The target was an acyl carrier protein from Alphaproteobacteria.

Target sequence: MAIADVNDILFKLSGIAAEHFGVAGLQLRESTTAADVPGWDSIAHIQLMLRVEEEFGIRFKTVEIGGVQNVGELARRVMDHLRQ

Starting antibody Fv, with heavy (HC) and light (LC) chains each numbered sequentially: VH: QVQLVQSGAEVKKPGSSVKVSCKASGGTSTILMMSWVRQAPGQGLEWMGWIRAFVGNTNYAQKFQGRVIITADESSNTAYMELNSLKSEDTAVYYCAKPAFSSPDYGNLGLSGARHIWGQGTMVTVSS VL: DIVLTQTPLSLPVSLGDQASISCRSSQSLVDDDGNTYLHWYLQKPGQSPKLLIYKVSNRISGVPDRFSGSGSGTDFTLKISRVEAEDLGVYFCSQTIQPPILTFGAGTKLELK

The two are predicted to dock like this:
């Protein structure tokens, strides 16, 4: 069984975010923040986190939803949950 | 809107195996996870297992451990459920299902996997 | 594995009756976030299950207010205040405290007398 690395997760998150924000070809990097993506306000952030939960079959803790500073942190939180 | 399209009905003999496919279409995202649920005629819903296609790990309900194999092919956006050593009790409709995001219902409340998109079902009949 | 036990398994009614369906979980369905992950579905003949109520008491958009859910911890109830013909079918409770695991009760068939 292979465990996905951060780059594999970034690729999948990019697809999800592209659909969520309506930005074709969006490619997320670890350093990407909400400010770098059009439409990523606090409401859209919560909705994106819920979409990520559903797509990966995981559930974030409340502090994880509000505490993510960049996409690299988001990707690492996803990895942590997938390993559980 | 994503749709899950399953393979057609099958009639099988006891002792044989069946492999049901479930293809996601109509969306832009690849399948990241899929669950399989079955329903025998006149009976309730019975969860069989899930796959996280992205990482390839699986989890099977204890009742099906050892008989069920759930796989996925990312390139074809298709998940599969194989059930071995079939018995008459395995006669059922087999569904694939994945969690669904719905913006109006997801507002600030989140459904947390309560809502699913379901395939149309595949009838598997096991008889002599 | 978490077991959901529904009672009754069959509930004959006349239109206009009040109906009450019980679901008991073998373990608490309250998660660390304070939410309770117990849901109710309706399945009509020939259809896949449709979500009615999520997280105990929250109605999905379009579900009439004659449907109400209640309960806590391990004991839950779905009530229909005035049964209509469109309400007939099989009701399932379901839980998602450990996603992506999705388990169901055995179902309660709401049917005409």
């Amino acid at each position: 069984m292979a465990i996905a690395d951060v780059n594999d997760i970034l690729f999948k998150l990019s697809g999800i975010a592209a659909e969520h924000f309506g930005v074709a070809g969006l490619q997320l990097r670890e350093s990407t923040t909400a400010a770098d993506v059009p439409g990523w306000d606090s409401i859209a952030h919560i909705q994106l986190m819920l979409r990520v939960e559903e797509e990966f079959g995981i559930r974030f803790k409340t502090v994880e939803i509000g505490g993510v500073q960049n996409v690299g942190e988001l990707a690492r939180r996803v990895m942590d949950h997938l390993r559980q | 809107q994503v749709q899950l399209v399953q393979s057609g009905a099958e009639v099988k003999k006891p002792g044989s195996s069946v492999k049901v496919s479930c293809k996601a279409s109509g969306g832009t995202s690849t399948i990241l996870m899929m669950s399989w649920v079955r329903q025998a005629p006149g009976q309730g819903l019975e969860w069989m297992g899930w796959i996280r296609a992205f990482v390839g790990n699986t989890n099977y309900a204890q009742k099906f451990q050892g008989r069920v194999i759930i796989t996925a092919d990312e390139s074809s956006n298709t998940a599969y459920m194989e059930l071995n050593s079939l018995k008459s009790e395995d006669t059922a409709v087999y569904y694939c299902a994945k969690p669904a995001f719905s913006s109006p219902d997801y507002g600030n409340l989140g459904l947390s996997g309560a809502r699913h998109i379901w395939g149309q079902g595949t009838m598997v009949t096991v008889s002599s | 594995d978490i077991v959901l036990t529904q009672t009754p398994l069959s509930l004959p009614v006349s239109l206009g009756d009040q109906a009450s369906i019980s679901c008991r979980s073998s373990q608490s369905l309250v998660d660390d976030d304070g939410n309770t992950y117990l849901h109710w579905y309706l399945q009509k003949p020939g259809q896949s299950p449709k979500l009615l109520i999520y997280k105990v008491s929250n109605r999905i958009s379009g579900v009439p207010d004659r449907f109400s859910g209640s309960g806590s911890g391990t004991d839950f109830t779905l009530k229909i205040s005035r049964v209509e013909a469109e309400d007939l079918g099989v009701y399932f409770c379901s839980q998602t405290i450990q996603p992506p695991i999705l388990t169901f009760g055995a179902g309660t068939k709401l049917e005409l007398k």

Every structure and binding outcome here was predicted by computation, not measured.

## Step 1: HC P99E/F101Y

In the starting design, the first reference, HC P99 rested against target E54, and HC F101 against target Q47, L50 and R51. The double replacement ranked worse and could not be placed reliably. A glutamate beside target E54 may have been repelled, although neither replacement was tested alone.

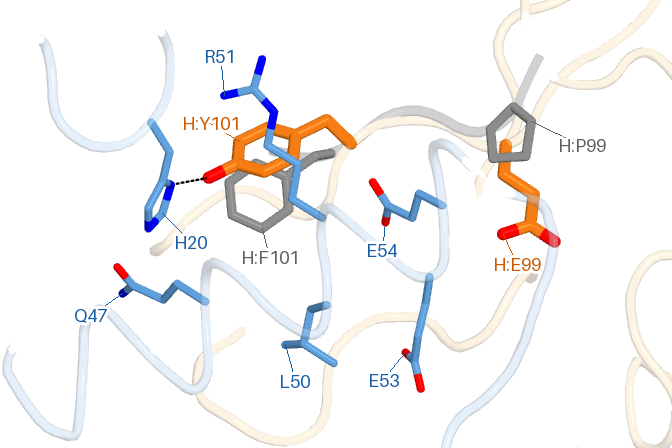
HC P99E/F101Y near target Q47, L50, R51 and E54, with old side chains gray, new ones orange and target residues blue. Dashes in these pictures mark polar contacts in a single prediction; some don't hold up in repeat predictions, and the text doesn't count them.

## Step 2: HC G27R and LC Y37H

HC G27 in CDR-H1 had no stable target contact, while LC Y37 in CDR-L1 lay against target R59. Predicted affinity was higher, and the variant became the reference. HC R27 formed salt bridges with target E19 and E55, and LC H37 stayed against R59. LC D33 gained hydrogen bonding to target T62, while LC D31 lost its salt bridge to R59. The arginine's charge pairing plausibly helped, but its contribution was not isolated.

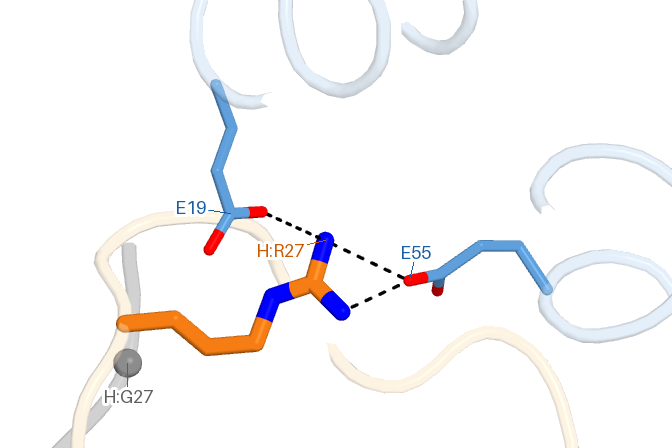
HC G27R with target E19 and E55.

## Step 3: HC L32Y and LC D31S

HC L32 in CDR-H1 sat against target K12, E55 and F56, whereas LC D31 only grazed target R59. The variant scored far below the reference, with no dependable binding geometry. Tyrosine may have been too bulky for the leucine's site, though the lost LC charge could also have mattered.

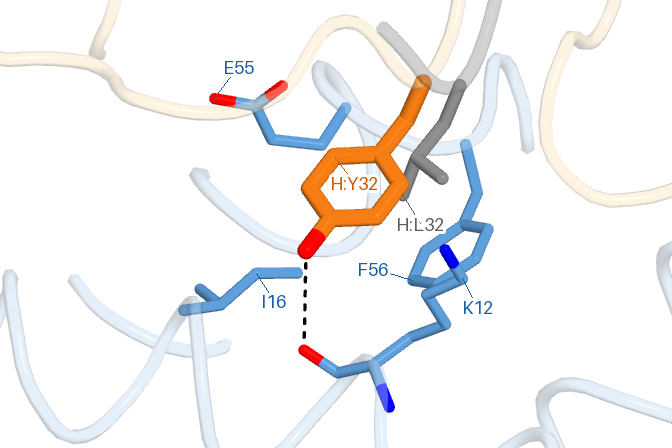
HC L32Y among target K12, I16, E55 and F56.

## Step 4: HC K98E

HC K98, at the base of CDR-H3, made marginal contact with target E54 and E55. Reversing its charge gave a much lower predicted affinity and left the complex's arrangement uncertain. Repulsion from those glutamates was the likely cause, since charges interact even without close packing.

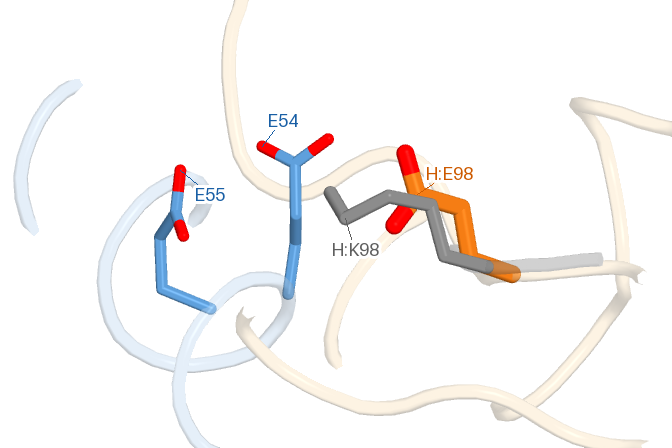
HC K98E, overlaid on the reference pose, near target E54 and E55.

## Step 5: HC F54Y and LC I97W

HC F54 in CDR-H2 contacted target A4, D8, I9, K12, F56 and L82, and the LC I97 backbone in CDR-L3 hydrogen-bonded to target R59. This pair ranked far worse. No convincing pose emerged, perhaps because a hydroxyl suited the largely nonpolar patch poorly or because tryptophan crowded the LC loop.

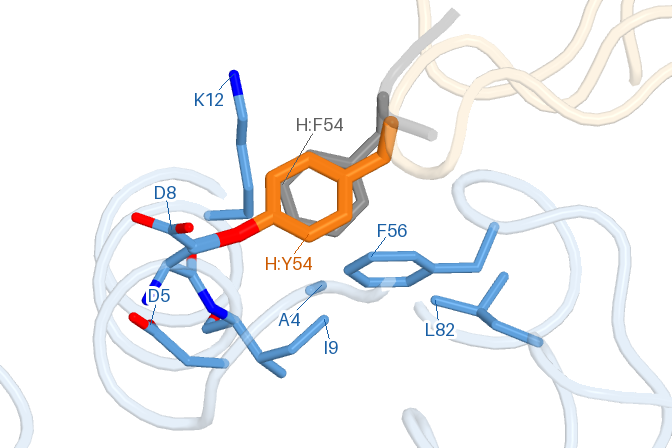
HC F54Y with target A4, D8, I9, K12, F56 and L82.

## Step 6: HC R52K/F54L

HC R52 hydrogen-bonded to the backbone of target F56 and G57 and leaned on target L82, beside the patch covered by HC F54. The variant underperformed the reference in silico. HC K52 made only glancing contacts, and HC L54 kept target A4, I9 and K12 but lost D8, F56 and L82. Both the missing guanidinium hydrogen bonds and the smaller hydrophobic side chain could have contributed.

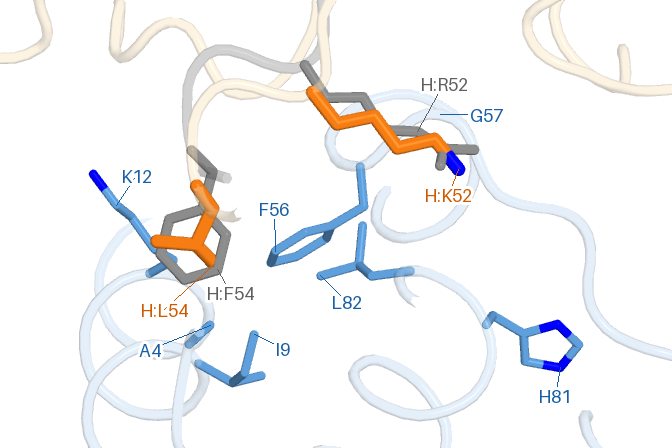
HC R52K/F54L near target A4, I9, K12, F56, G57 and L82.

## Step 7: LC T96Y/I97L

Both CDR-L3 residues hydrogen-bonded to target R59 through their backbones. Predicted affinity was essentially unchanged, and the reference was retained. The bonds persisted, probably because main-chain contacts can tolerate different side chains if the loop keeps its shape.

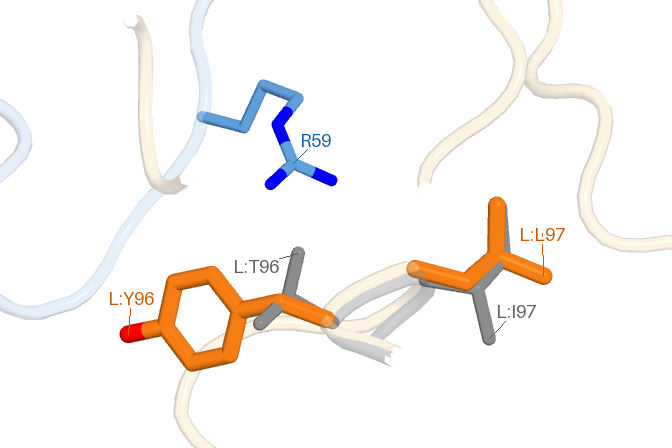
LC T96Y/I97L beside target R59.

## Step 8: HC L32F and LC P99S

HC L32 touched target K12, E55 and F56, and LC P99 in CDR-L3 touched target I58 and R59. Together, the replacements scored far below the reference, and their contacts could not be assigned. As in step 3, an aromatic ring may have overfilled the HC 32 site, but removing the proline was another possible cause.

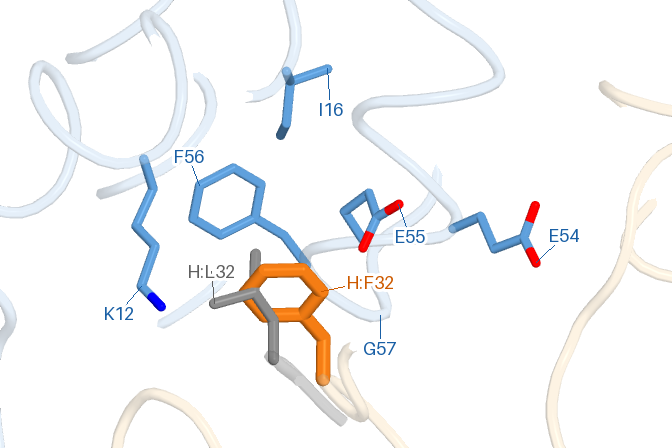
HC L32F among target K12, I16, E55 and F56.

## Step 9: LC P99G

LC P99, lying against target I58 and R59, was next replaced alone. The variant ranked worse. Glycine only brushed R59, and HC R52 lost its hydrogen bond to target F56, although HC T28 and M33 gained packing. The proline ring probably supplied both contact surface and loop rigidity.

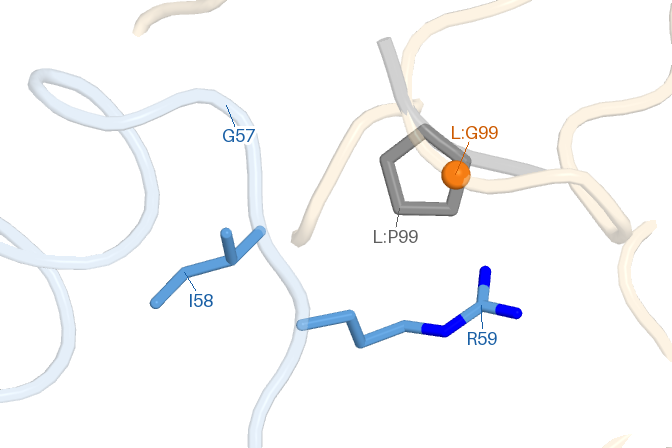
LC P99G with target G57, I58 and R59.

## Step 10: HC S29Y

HC S29 in CDR-H1 scarcely reached target E19. Tyrosine outperformed it in silico by a wide margin and entered the reference. The new side chain lay across target G15, I16, E19 and E55 and hydrogen-bonded to E55. Because G15 has no side chain, the helix probably offered a shallow surface well suited to a flat ring.

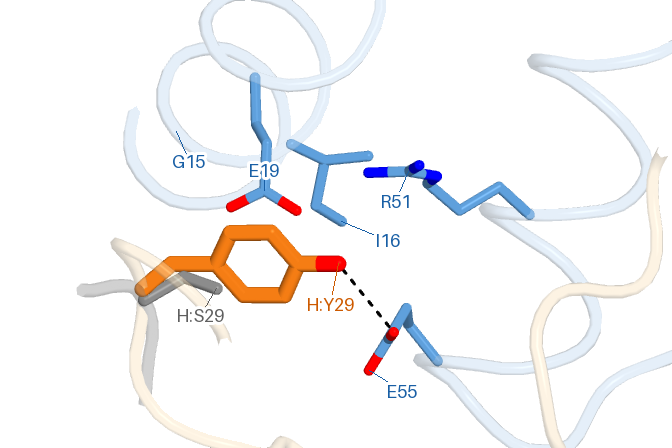
HC S29Y with target G15, I16, E19 and E55.

## Step 11: HC R52P

HC R52 linked CDR-H2 to the backbone of target F56 and G57 and also touched target L82. With proline, predicted affinity was far lower, and no trustworthy complex was obtained. Proline cannot donate those hydrogen bonds and may also have distorted the loop.

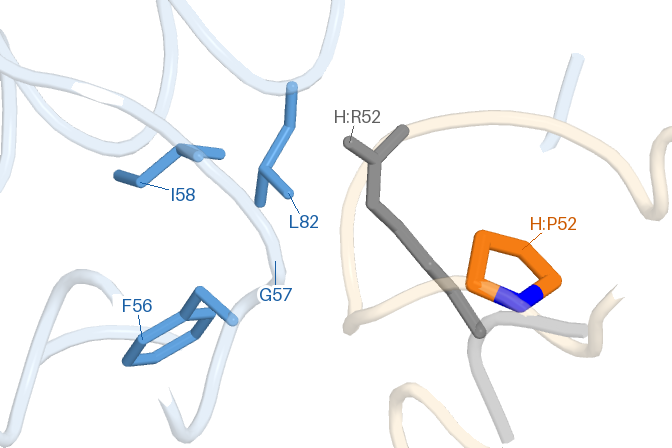
HC R52P, overlaid on the reference pose, near target F56, G57 and L82.

## Step 12: HC S103L/S112T

In CDR-H3, HC S103 lightly touched target Q47, and the HC S112 backbone hydrogen-bonded to target R59. The variant scored about level with the reference and was not kept. HC L103 had no lasting contact, HC T112 exchanged the R59 bond for packing against target L50 and E54, and the HC G113 backbone bonded to E54. Gains and losses may have cancelled.

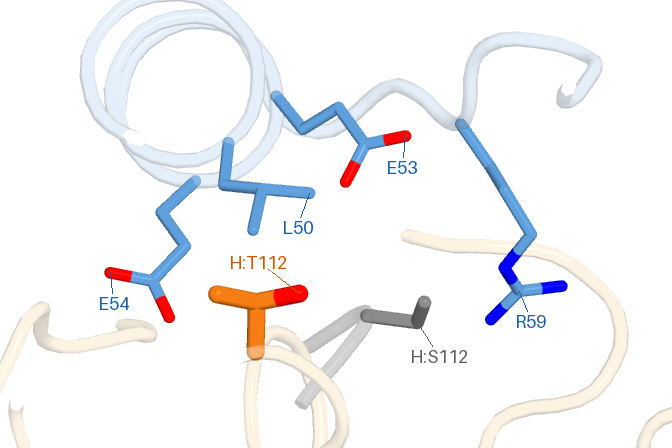
HC S112T near target L50, E53, E54 and R59.

## Step 13: HC F54M and LC I97Q

HC F54 covered target A4, I9, K12, F56 and L82, while the LC I97 backbone bonded to target R59. The pair scored below the reference. LC Q97 preserved that bond, but HC M54 reached only target D8, I9 and K12, and LC P99 lost target I58. As in step 6, a flexible aliphatic side chain seemed a poor substitute for the ring against F56 and L82.

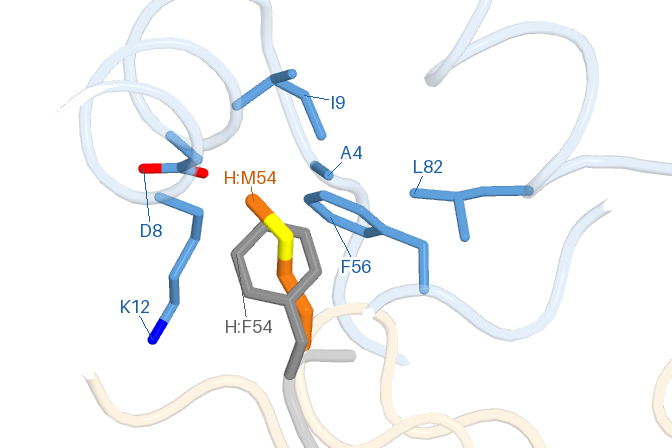
HC F54M with target A4, D8, I9, K12, F56 and L82.

## Step 14: HC V55L/P99Y

HC V55 in CDR-H2 contacted target A4, and HC P99 in CDR-H3 contacted target E54. The variant ranked better and became the reference. HC L55 reached both A4 and target L82, whereas HC Y99 had no consistent partner. HC A100 now met E54, HC S102 hydrogen-bonded to target E53, and HC F101 lost contacts with target Q47 and E54. Wider hydrophobic coverage, a rearranged CDR-H3 or both could have explained the gain.

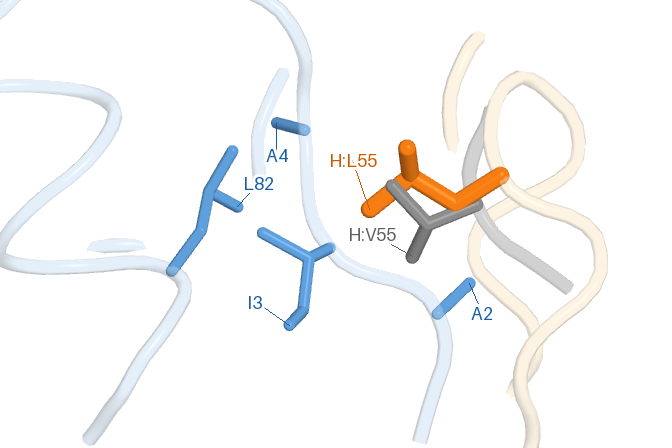
HC V55L near target A2, I3, A4 and L82.

## Step 15: HC Y29N/S103N

HC Y29 covered target G15, I16, E19 and E55, while HC S103 now skimmed target R59, F60 and T62. Predicted affinity was lower with the two asparagines. HC N29 retained only G15, and HC T28 lost a hydrogen bond to E19, although HC N103 settled against R59. Loss of the ring probably dominated, consistent with step 10.

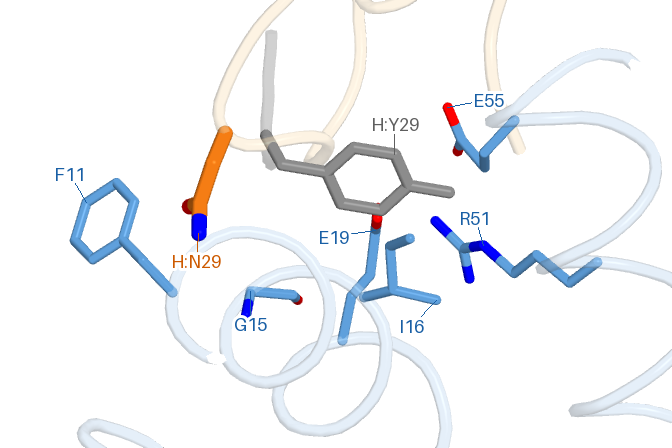
HC Y29N with target G15, I16, E19 and E55.

## Step 16: HC K98S and LC H37Y

HC K98 now lay against target E54 and formed a salt bridge with target E55, and LC H37 hydrogen-bonded to target R59. The variant substantially underperformed in silico, and its placement was unreliable. Losing the positive charge was a plausible cause, in line with step 4, but restoring the LC tyrosine may have contributed.

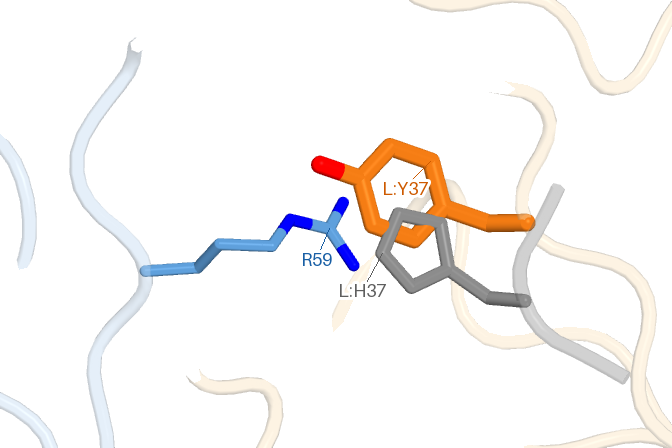
LC H37Y beside target R59.

## Step 17: HC F101L

By this stage, HC F101 had only a faint contact with target R59. Leucine ranked worse. Its contact was similarly faint, while HC F54 gained target I9 and lost target L82. These small shifts did not clearly explain the result.

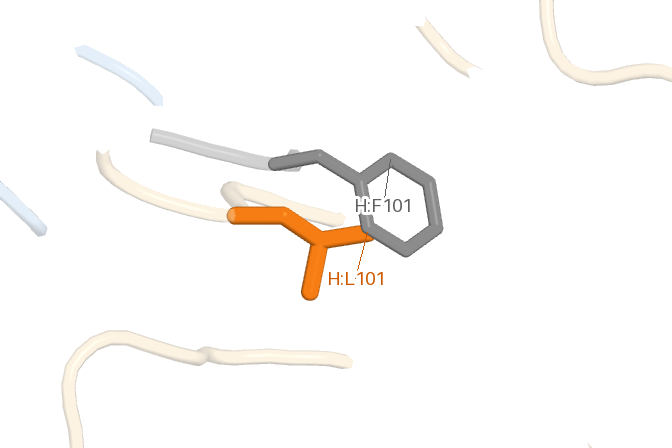
HC F101L, with no target residue close enough to be drawn.

## Final design and target preferences

The best design came from step 14 and carried HC G27R/S29Y/V55L/P99Y and LC Y37H. It ranked far better than the starting design, and its interface was predicted with confidence.

Final sequence: VH: QVQLVQSGAEVKKPGSSVKVSCKASGRTYTILMMSWVRQAPGQGLEWMGWIRAFLGNTNYAQKFQGRVIITADESSNTAYMELNSLKSEDTAVYYCAKYAFSSPDYGNLGLSGARHIWGQGTMVTVSS VL: DIVLTQTPLSLPVSLGDQASISCRSSQSLVDDDGNTHLHWYLQKPGQSPKLLIYKVSNRISGVPDRFSGSGSGTDFTLKISRVEAEDLGVYFCSQTIQPPILTFGAGTKLELK

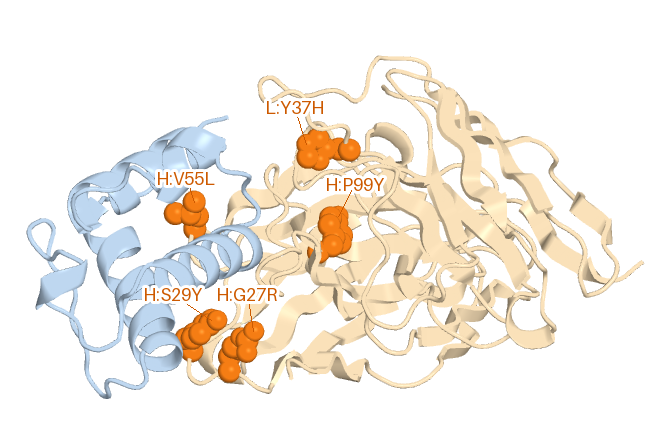
The final complex, with the target pale blue, the binder pale orange and side chains that differ from the start as orange spheres.

The predictions favored positive side chains facing the target's acidic helices: HC R27 at target E19 and E55, HC K98 at E55, and the untested HC R115 at target E53 and E54. Tyrosine at HC 29, spread over target G15 and I16, gave the clearest gain from a single replacement. Around target A4, K12, F56 and L82, the preferred set was leucine at HC 32 and 55, phenylalanine at HC 54, and arginine at HC 52 to bond with the target backbone. Target R59 was held by LC H37, LC P99 and the backbone of LC 96 and 97, where some side-chain variation was tolerated, while acidic LC D32 paired with target K61.

The predictions disfavored glutamate at HC 98, proline at HC 52, leucine at HC 101 and glycine at LC 99. With less certainty, because the replacements came in pairs, they also argued against glutamate at HC 99, aromatic rings at HC 32, and tyrosine, leucine or methionine at HC 54.